# Mutating an antibody Fv against the cold shock protein CspA7

The target was CspA7, a member of the cold shock family of small proteins that bind single-stranded nucleic acids. Its site comprised a short helix and the strands and loops around it.

Target sequence: MPKGTVKFFNDDKGFGFITPEDGGTDVFVHVSALQHGGSLKEGDKVSYDVGQDRKTGKSKAENVSVL

Starting Fv: VH: EVQLVESGGGLVQPGGSLKLSCAASGFTDDINAMNWVRQAPGKGLEWVARIKSKILFYDTYYADSVKDRFTISRDDSKNTAYLQMNNLKTEDTAVYYCARVKYSSKSVFVYWGQGTLVTVSS VL: QTVVTQEPSLTVSPGGTVTLTCGSSTGAIKENDWVNWVQQKPGQAPRGLIGSRGKKYSGTPARFSGSLLGGKAALTLSGVQPEDEAEYYCLLVLSKGLVFGGGTKLTVL

Modelled complex:
Amino acid sequence: MPKGTVKFFNDDKGFGFITPEDGGTDVFVHVSALQHGGSLKEGDKVSYDVGQDRKTGKSKAENVSVL
Amino acid sequence: EVQLVESGGGLVQPGGSLKLSCAASGFTDDINAMNWVRQAPGKGLEWVARIKSKILFYDTYYADSVKDRFTISRDDSKNTAYLQMNNLKTEDTAVYYCARVKYSSKSVFVYWGQGTLVTVSS
Amino acid sequence: QTVVTQEPSLTVSPGGTVTLTCGSSTGAIKENDWVNWVQQKPGQAPRGLIGSRGKKYSGTPARFSGSLLGGKAALTLSGVQPEDEAEYYCLLVLSKGLVFGGGTKLTVL
Repeated sequence: MPKGTVKFFNDDKGFGFITPEDGGTDVFVHVSALQHGGSLKEGDKVSYDVGQDRKTGKSKAENVSVL
Repeated sequence: EVQLVESGGGLVQPGGSLKLSCAASGFTDDINAMNWVRQAPGKGLEWVARIKSKILFYDTYYADSVKDRFTISRDDSKNTAYLQMNNLKTEDTAVYYCARVKYSSKSVFVYWGQGTLVTVSS
Repeated sequence: QTVVTQEPSLTVSPGGTVTLTCGSSTGAIKENDWVNWVQQKPGQAPRGLIGSRGKKYSGTPARFSGSLLGGKAALTLSGVQPEDEAEYYCLLVLSKGLVFGGGTKLTVL
């Protein structure tokens, strides 16, 4: 399961980016992707899945858990 | 403040179709999720479907009881979510509410419309 | 398949204090879990009372408070008024949808 660190987090809108542990492009994350709710902050270690929008090819984090 | 107005309810026969609308104010730039929730006469609240905002790829989710018969969609230019209901059954009789989830770092809130009645009867 | 459990009914005297609880089949409810409490009076739409982290909706009377109690979410009404007689739903806001409890019918007498 991919792991990474929250790089940036906009508290008011609830989104940020994950820097993948194994390298690669930052992954968009929204708090609604947290499996059990809660929040994120810069520096949080997370596990996640990568979901892809079939229409645009864009990716986001899904099934996110704070480690 | 979010305001939600449902419309499109009515009386239909089993096997029929209806399309519900939920017009919302002020949510086009918010990261949110629109939901349909129903309440059969004398029963509790039952979640039906969800559609997430554009930045969340408009991802959709359905309760098992309506999967393959109901389709949720949204039109952000009209600030409106829809529920297309096909092959309706008598057990689909309920007041249908739209419910908008607003996400923030301080709290998660759920805002409700006033509901629209769907009656499925011979 | 998360199941949310609430007391089916509770009774309280006017001016009394009552606590409604909300449990999850997946484990203890924690502060950052997205619990919402809604009130529904007969013939009316649901209205939000308490959002996650115990935050009140606009217009929620001060006598309503949200907290955690023994691994469950709790809604406490202090100084209950006759107009508080209603059905109260707890719901979890999950990543894929909403999960409602069965509702608690609060009788004030």

All structures and outcomes described here came from model predictions, and none from experiment. The prefixes H: and L: mark the antibody's heavy and light chains, and unprefixed residues belong to the target. Numbering runs sequentially along each chain.

In the starting design, the heavy chain's complementarity-determining regions (CDRs) covered the target's Phe28 and His30, the strands bearing Gln52 and Lys60, and the loop at Asp11. The light chain met the helix from Val31 to Ala33 and the loop after it. Each trial was compared with the reference, meaning the best design so far.

## Trial 1: H:p.Ile31Arg and H:p.Ser104Arg

Per the model, H:p.Ile31Arg with H:p.Ser104Arg probably lowered affinity sharply. H:Ile31 in CDR-H1 had rested against target His30, while H:Ser104 in CDR-H3 had grazed Asp11 and Asp12. The variant could not be placed reliably on the target. Two long cationic side chains may have crowded the interface, but their effects could not be separated. Neither was kept.

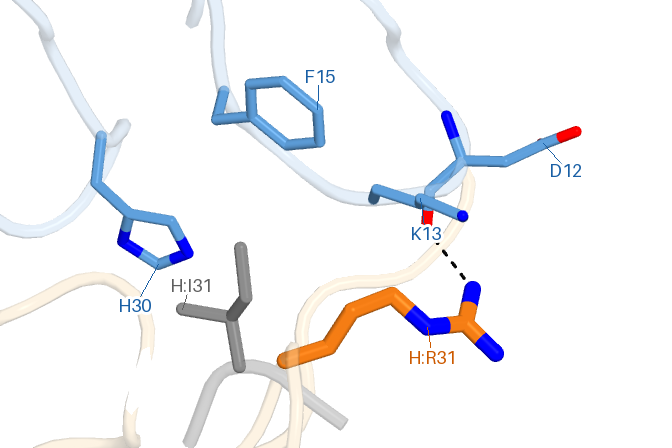
H:p.Ile31Arg is shown near Asp12, Lys13, Phe15 and His30, with the old side chain gray, the new one orange and target residues blue. Throughout, dashed lines are the polar contacts of just the one model drawn; the text follows the consensus of the predictions, so the two can differ.

## Trial 2: H:p.Lys52Ile and H:p.Ser104Glu

Next to the reference, the variant with H:p.Lys52Ile and H:p.Ser104Glu was predicted to bind far worse. H:Lys52 in CDR-H2 had only brushed Ser32 of the target helix, and no dependable arrangement emerged after mutation. A glutamate beside Asp11 and Asp12 could have been repelled, although the branched isoleucine might also have fitted poorly. The reference stood.

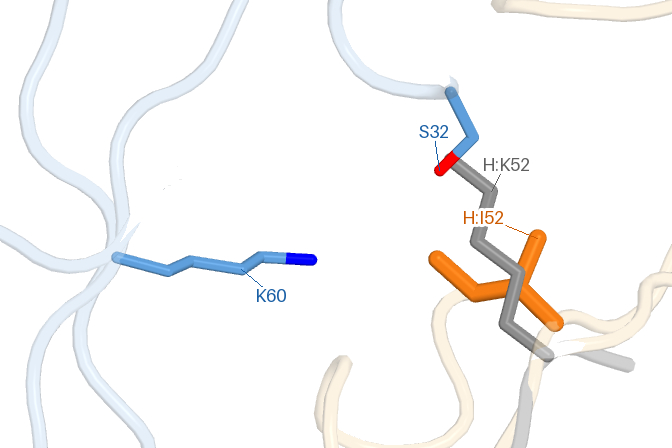
H:p.Lys52Ile is shown with target Ser32 and Lys60.

## Trial 3: L:p.Asn32Asp

Our model estimated that L:p.Asn32Asp left binding about the same. L:Asn32 in CDR-L1 had lain against target Gly38, sharing a backbone hydrogen bond with it. The similarly shaped aspartate preserved this arrangement and added a hydrogen bond to Ser39, while L:Ser95 gained a backbone bond with Gln35. The additions brought no clear benefit, perhaps because they merely replaced bonds to water. The mutation was not retained.

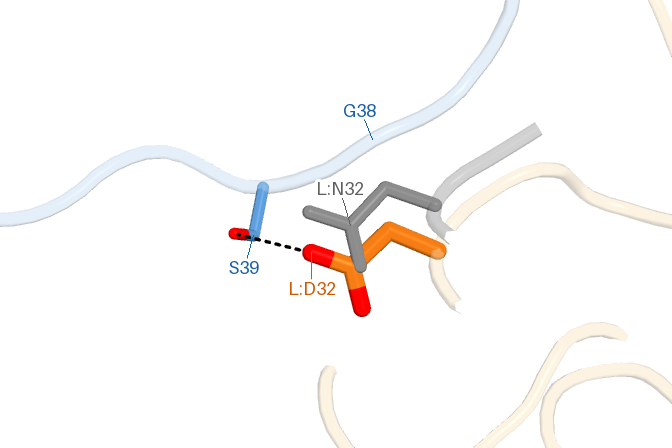
L:p.Asn32Asp is shown with target Gly38 and Ser39.

## Trial 4: H:p.Phe57Tyr and H:p.Tyr103Gln

Per the model, H:p.Phe57Tyr with H:p.Tyr103Gln probably reduced affinity greatly. H:Phe57 in CDR-H2 had nestled against target Gln52, Asp53, Lys58, Ser59 and Lys60, and H:Tyr103 in CDR-H3 had covered His30 and Ser32. The variant's contacts were too uncertain to describe. Either the added hydroxyl at the first position or the missing ring at the second could have spoiled the packing, and both mutations were discarded.

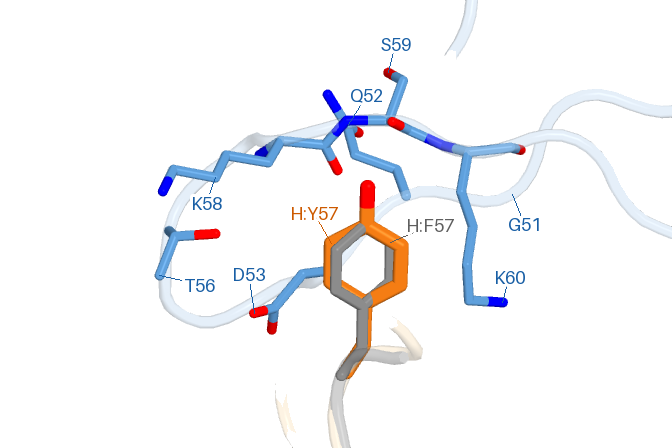
H:p.Phe57Tyr is overlaid on the reference pose, near target Gln52, Asp53, Lys58, Ser59 and Lys60.

## Trial 5: H:p.Phe57Thr

Next to the reference, the H:p.Phe57Thr variant was expected to bind far worse. It had no convincing placement and was dropped. This single mutation showed that H:Phe57 mattered in its own right. A flat ring can lie across backbone and the hydrocarbon stems of lysines, and threonine was presumably too short to cover the target's Lys58 to Lys60 in that way.

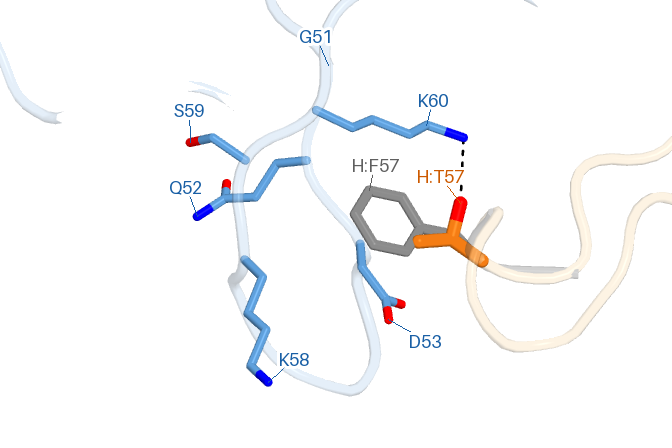
H:p.Phe57Thr is shown with target Gly51 to Asp53 and Lys58 to Lys60.

## Trial 6: H:p.Ile31Ser and H:p.Ser105His

Our model estimated that H:p.Ile31Ser with H:p.Ser105His diminished binding. H:Ser105 in CDR-H3 had sat against target Asp11, joined to it by a backbone hydrogen bond. The new geometry was uncertain. Histidine may have been too bulky for that close approach, or serine too small to replace H:Ile31 against His30. The reference was unchanged.

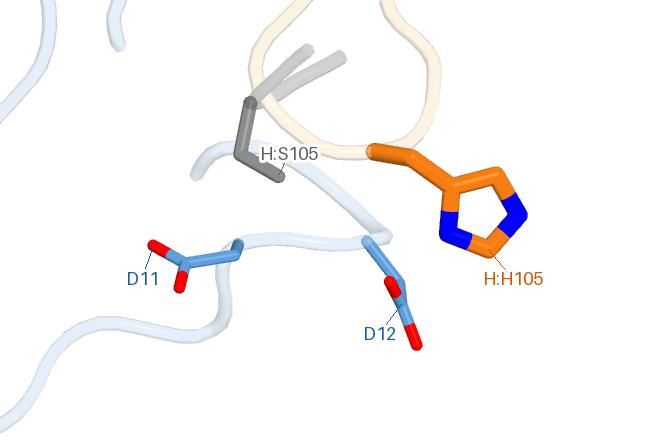
H:p.Ser105His is shown with target Asp11 and Asp12.

## Trial 7: H:p.Phe57Arg and L:p.Asp33Gly

Per the model, H:p.Phe57Arg with L:p.Asp33Gly probably caused a large loss of affinity. No trustworthy complex was obtained, and the pair was rejected. Arginine would have brought positive charge toward target Lys58 and Lys60 in place of a neutral ring. L:Asp33 in CDR-L1 had scarcely reached His36, though glycine there might have loosened the antibody loop.

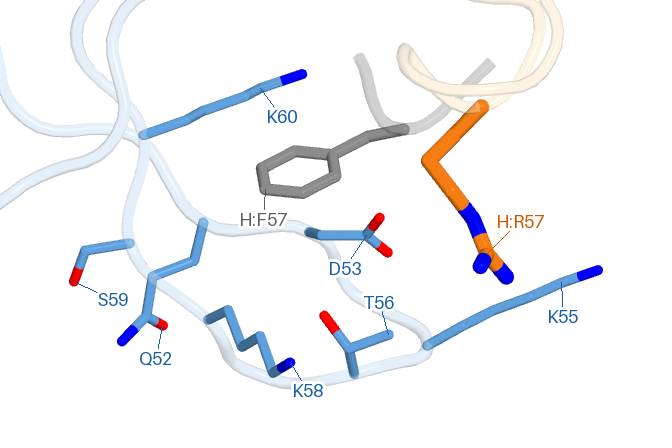
H:p.Phe57Arg is shown near target Gln52, Asp53, Lys55, Lys58 and Lys60.

## Trial 8: L:p.Trp34Leu

Next to the reference, the L:p.Trp34Leu variant was computed to bind far worse. L:Trp34 in CDR-L1 had spanned target Val31, Ser32, Gly37 and Gly38 and hydrogen-bonded to the Gly38 backbone. Leucine is hydrophobic but has neither a broad ring nor a side-chain donor, which may explain why the variant found no well-defined position. Tryptophan stayed.

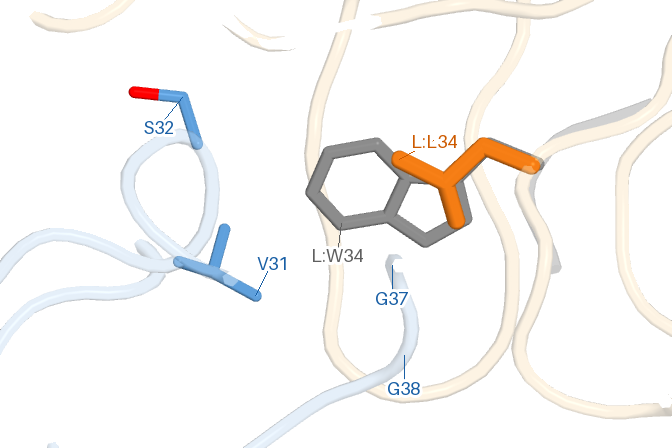
L:p.Trp34Leu is shown with target Val31, Ser32, Gly37 and Gly38.

## Trial 9: L:p.Trp34His

Our model estimated that L:p.Trp34His weakened binding severely. Histidine offered a ring and a potential hydrogen-bond donor, yet the complex could not be modelled with confidence. In this background, the smaller ring apparently could not replace tryptophan's reach from the target helix to the glycines beyond it. The mutation was set aside.

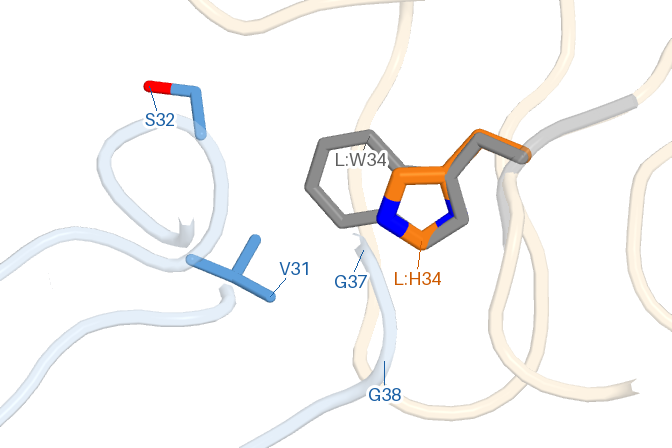
L:p.Trp34His is shown with target Val31, Ser32, Gly37 and Gly38.

## Trial 10: H:p.Lys52Leu and L:p.Trp34His

Next to the reference, the variant with H:p.Lys52Leu and L:p.Trp34His was predicted to bind about equally well. L:His34 touched target Gly37 and hydrogen-bonded to the Gly38 backbone, but lacked tryptophan's packing against the helix. H:Leu52 made no persistent target contact, whereas the lysine had skimmed Ser32.

Comparison with trial 9 indicated that H:p.Lys52Leu compensated for the histidine, although the contacts did not reveal how. The cost of one mutation thus depended on a residue in the other chain. With no net gain, the pair was not adopted.

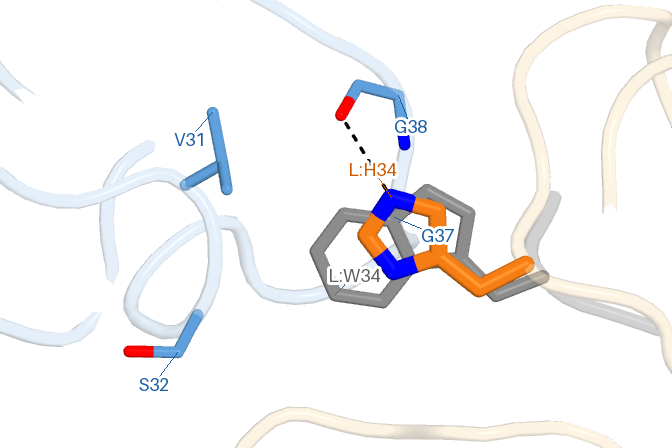
L:p.Trp34His is shown beside target Val31, Ser32, Gly37 and Gly38.

## Trial 11: H:p.Phe57Asn and L:p.Trp34Leu

Per the model, H:p.Phe57Asn with L:p.Trp34Leu probably lowered affinity steeply. The variant lacked the rings that had faced target Lys60 and Val31, and its placement was unresolved. Because the leucine alone had already been very damaging, the asparagine's share could not be judged. Neither was carried forward.

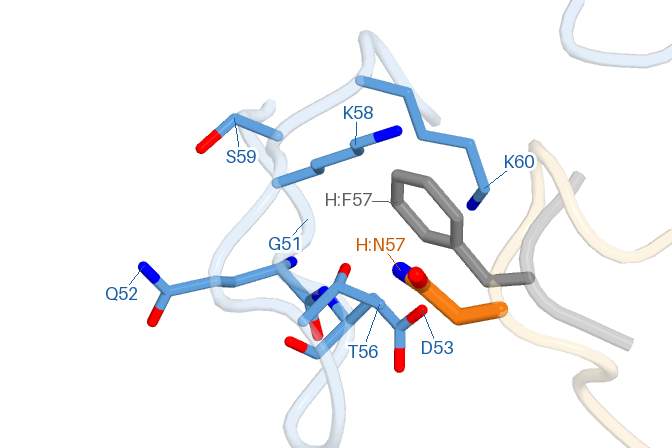
H:p.Phe57Asn is overlaid on the reference pose, near target Gln52, Asp53, Lys58, Ser59 and Lys60.

## Trial 12: H:p.Leu56Phe and L:p.Arg53Ser

Next to the reference, the variant with H:p.Leu56Phe and L:p.Arg53Ser had far worse predicted binding. H:Leu56 in CDR-H2 had pressed against target His30, and L:Arg53 in CDR-L2 had made only glancing contact with Ser39. Phenylalanine may have overfilled the space around His30, but without a reliable structure neither mutation could be singled out. The reference held.

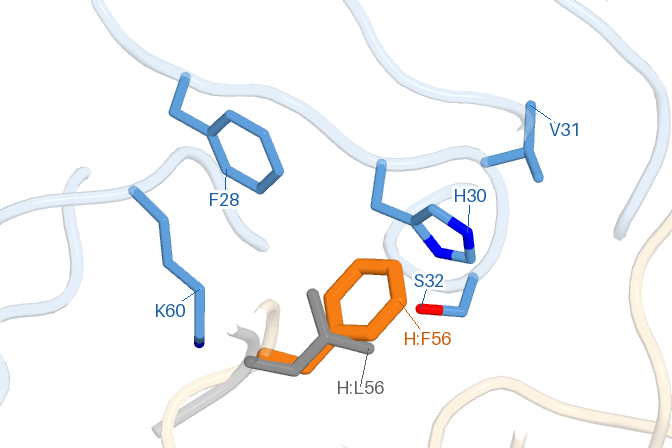
H:p.Leu56Phe is overlaid on the reference pose, near target Phe28, His30, Val31, Ser32 and Lys60.

## Trial 13: L:p.Leu94Gly

Our model estimated that L:p.Leu94Gly greatly diminished binding. L:Leu94 in CDR-L3 had hardly touched target Gln35, so direct contact did not explain the loss, and the variant gave no credible complex. The leucine may have supported the shape of its own loop, a role that flexible glycine would fill poorly. Leucine was retained.

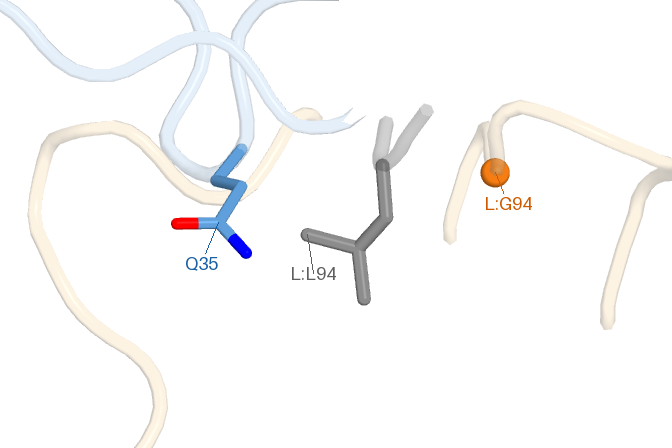
L:p.Leu94Gly is shown with target Gln35.

## Trial 14: H:p.Ser105Ala and L:p.Asp33Tyr

Per the model, H:p.Ser105Ala with L:p.Asp33Tyr probably boosted affinity. H:Ala105 kept serine's packing and backbone hydrogen bond with target Asp11 and also reached Phe9. L:Tyr33 lay against His36, which the aspartate had barely met. Nearby, L:Trp34 gave up its packing and hydrogen bond with Gly38 for a backbone bond with His36, and L:Ser95 gained a backbone bond with Gln35.

A small nonpolar group plausibly suited Phe9, as an aromatic ring suited His36, but the trial did not divide the credit. The double mutant became the reference.

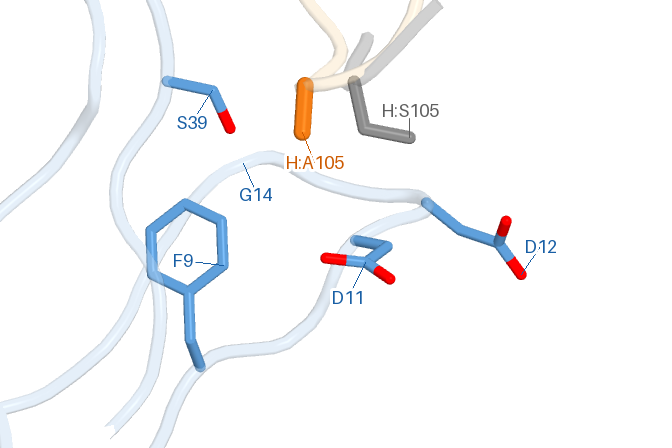
H:p.Ser105Ala is shown near target Phe9, Asp11, Asp12 and Gly14.

## Trial 15: L:p.Arg53Leu

Next to the new reference, the L:p.Arg53Leu variant was predicted to bind better. The arginine had lightly brushed target Gly38 and Ser39, and the leucine made no lasting target contact, so no new interaction accounted for the gain. Removing an unpaired charge from the rim, or steadying neighbouring antibody loops, may have helped. The mutation joined the reference.

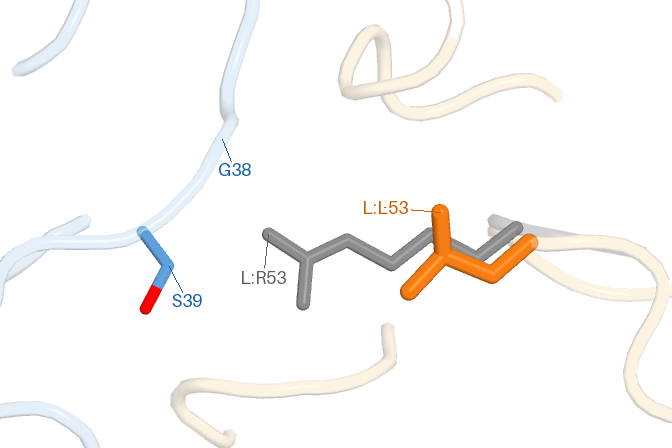
L:p.Arg53Leu is shown with target Gly38 and Ser39.

## Trial 16: H:p.Phe57Ser

Our model estimated that H:p.Phe57Ser reduced binding drastically. Without the ring against target Gln52, Asp53 and Lys58 to Lys60, the antibody again had no clear placement. The improvements elsewhere evidently could not make up for a small polar residue here, and phenylalanine remained.

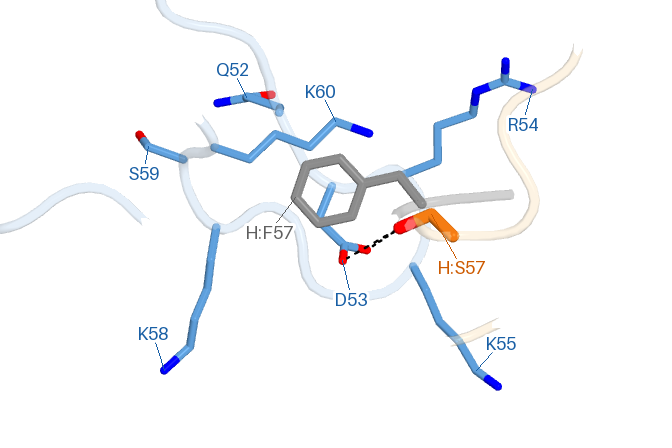
H:p.Phe57Ser is shown with target Gln52 to Lys55 and Lys58 to Lys60.

## Trial 17: H:p.Tyr103Phe and L:p.Tyr33Phe

Per the model, H:p.Tyr103Phe with L:p.Tyr33Phe probably lowered affinity. H:Phe103 still covered target His30 and Ser32 and now met Val31, while L:Phe33 stayed against His36. Elsewhere, H:Ile31 gained contact with Phe15 and L:Ser95 hydrogen-bonded to the Ser32 backbone, but the H:Asp29 backbone lost a bond to Lys13.

These mixed changes did not readily explain the decline. One or both tyrosine hydroxyls may have favored a partly solvated position or helped to orient a loop. Both tyrosines were kept.

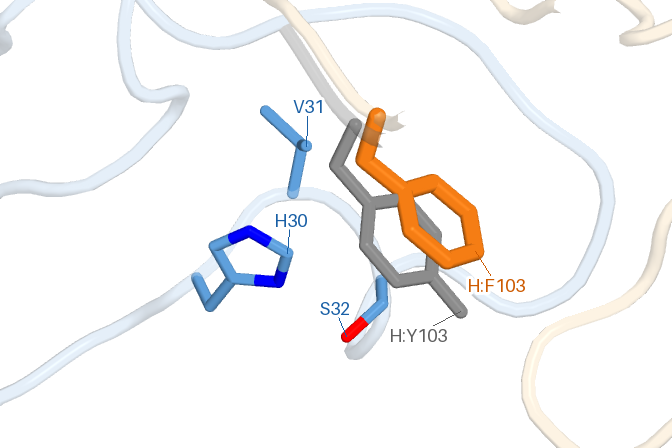
H:p.Tyr103Phe is shown with target His30, Val31 and Ser32.

## Trial 18: L:p.Asn32Gly and L:p.Ser95Arg

Next to the reference, the variant with L:p.Asn32Gly and L:p.Ser95Arg was computed to bind better. L:Gly32 lost asparagine's packing against target Gly38 but preserved the backbone hydrogen bond. In CDR-L3, L:Arg95 retained serine's packing and backbone bond with Gln35 and extended to Ala33 and Asn63.

Arginine's reach offered a plausible explanation, though glycine's flexibility could also have contributed. The bond from H:Asp29 to Lys13 disappeared here too, so its loss need not make a design worse. Both mutations were accepted.

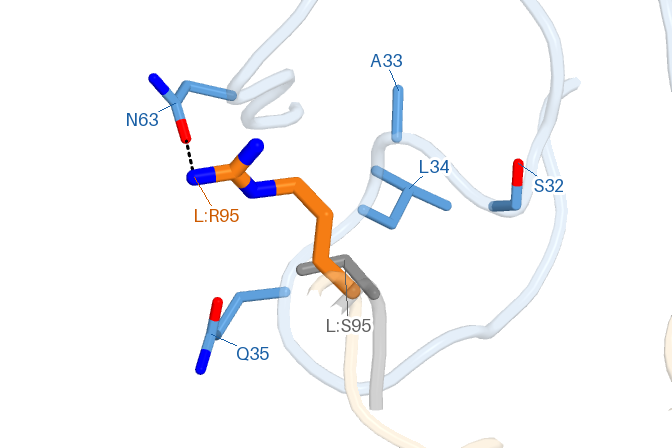
L:p.Ser95Arg is shown with target Ser32 to Gln35 and Asn63.

## The resulting design

The variant from trial 18 ranked best overall, carrying H:p.Ser105Ala, L:p.Asn32Gly, L:p.Asp33Tyr, L:p.Arg53Leu and L:p.Ser95Arg. It was predicted to bind far better than the start, with moderate confidence in the modelled interface.

Final Fv: VH: EVQLVESGGGLVQPGGSLKLSCAASGFTDDINAMNWVRQAPGKGLEWVARIKSKILFYDTYYADSVKDRFTISRDDSKNTAYLQMNNLKTEDTAVYYCARVKYSAKSVFVYWGQGTLVTVSS VL: QTVVTQEPSLTVSPGGTVTLTCGSSTGAIKEGYWVNWVQQKPGQAPRGLIGSLGKKYSGTPARFSGSLLGGKAALTLSGVQPEDEAEYYCLLVLRKGLVFGGGTKLTVL

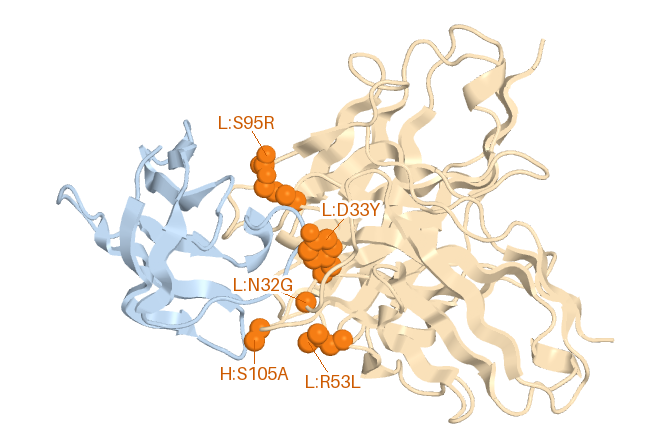
The final complex is shown with the target pale blue, the antibody pale orange and side chains that differ from the start as orange spheres.

## What CspA7 wanted from a binder

The predictions favored large aromatic side chains at H:Phe57, against the target strands bearing Gln52 and Lys60, and at L:Trp34, across the helix and following loop. H:Ile31, H:Leu56 and H:Tyr103 supplied nonpolar packing around His30, although each was varied only alongside another mutation. H:Ile55 against Phe28 and the salt bridge from H:Asp59 to Lys60 went untested, as did that aspartate's closeness to the like-charged Glu62.

Around this core, the predictions favored small residues where the backbone made the hydrogen bond, namely H:Ala105 at Asp11 and L:Gly32 at Gly38. They also favored an aromatic L:Tyr33 against His36 and a long L:Arg95 reaching Ala33, Gln35 and Asn63. All four arrived in double mutants, so their individual worth remained uncertain. Single mutations supported L:Leu53 over arginine and L:Leu94, which finally rested against His36, over glycine.

The clearest changes to avoid, by these predictions, were small polar replacements for H:Phe57, glycine in place of L:Leu94, and smaller substitutes for L:Trp34, where histidine was tolerated only together with H:Leu52.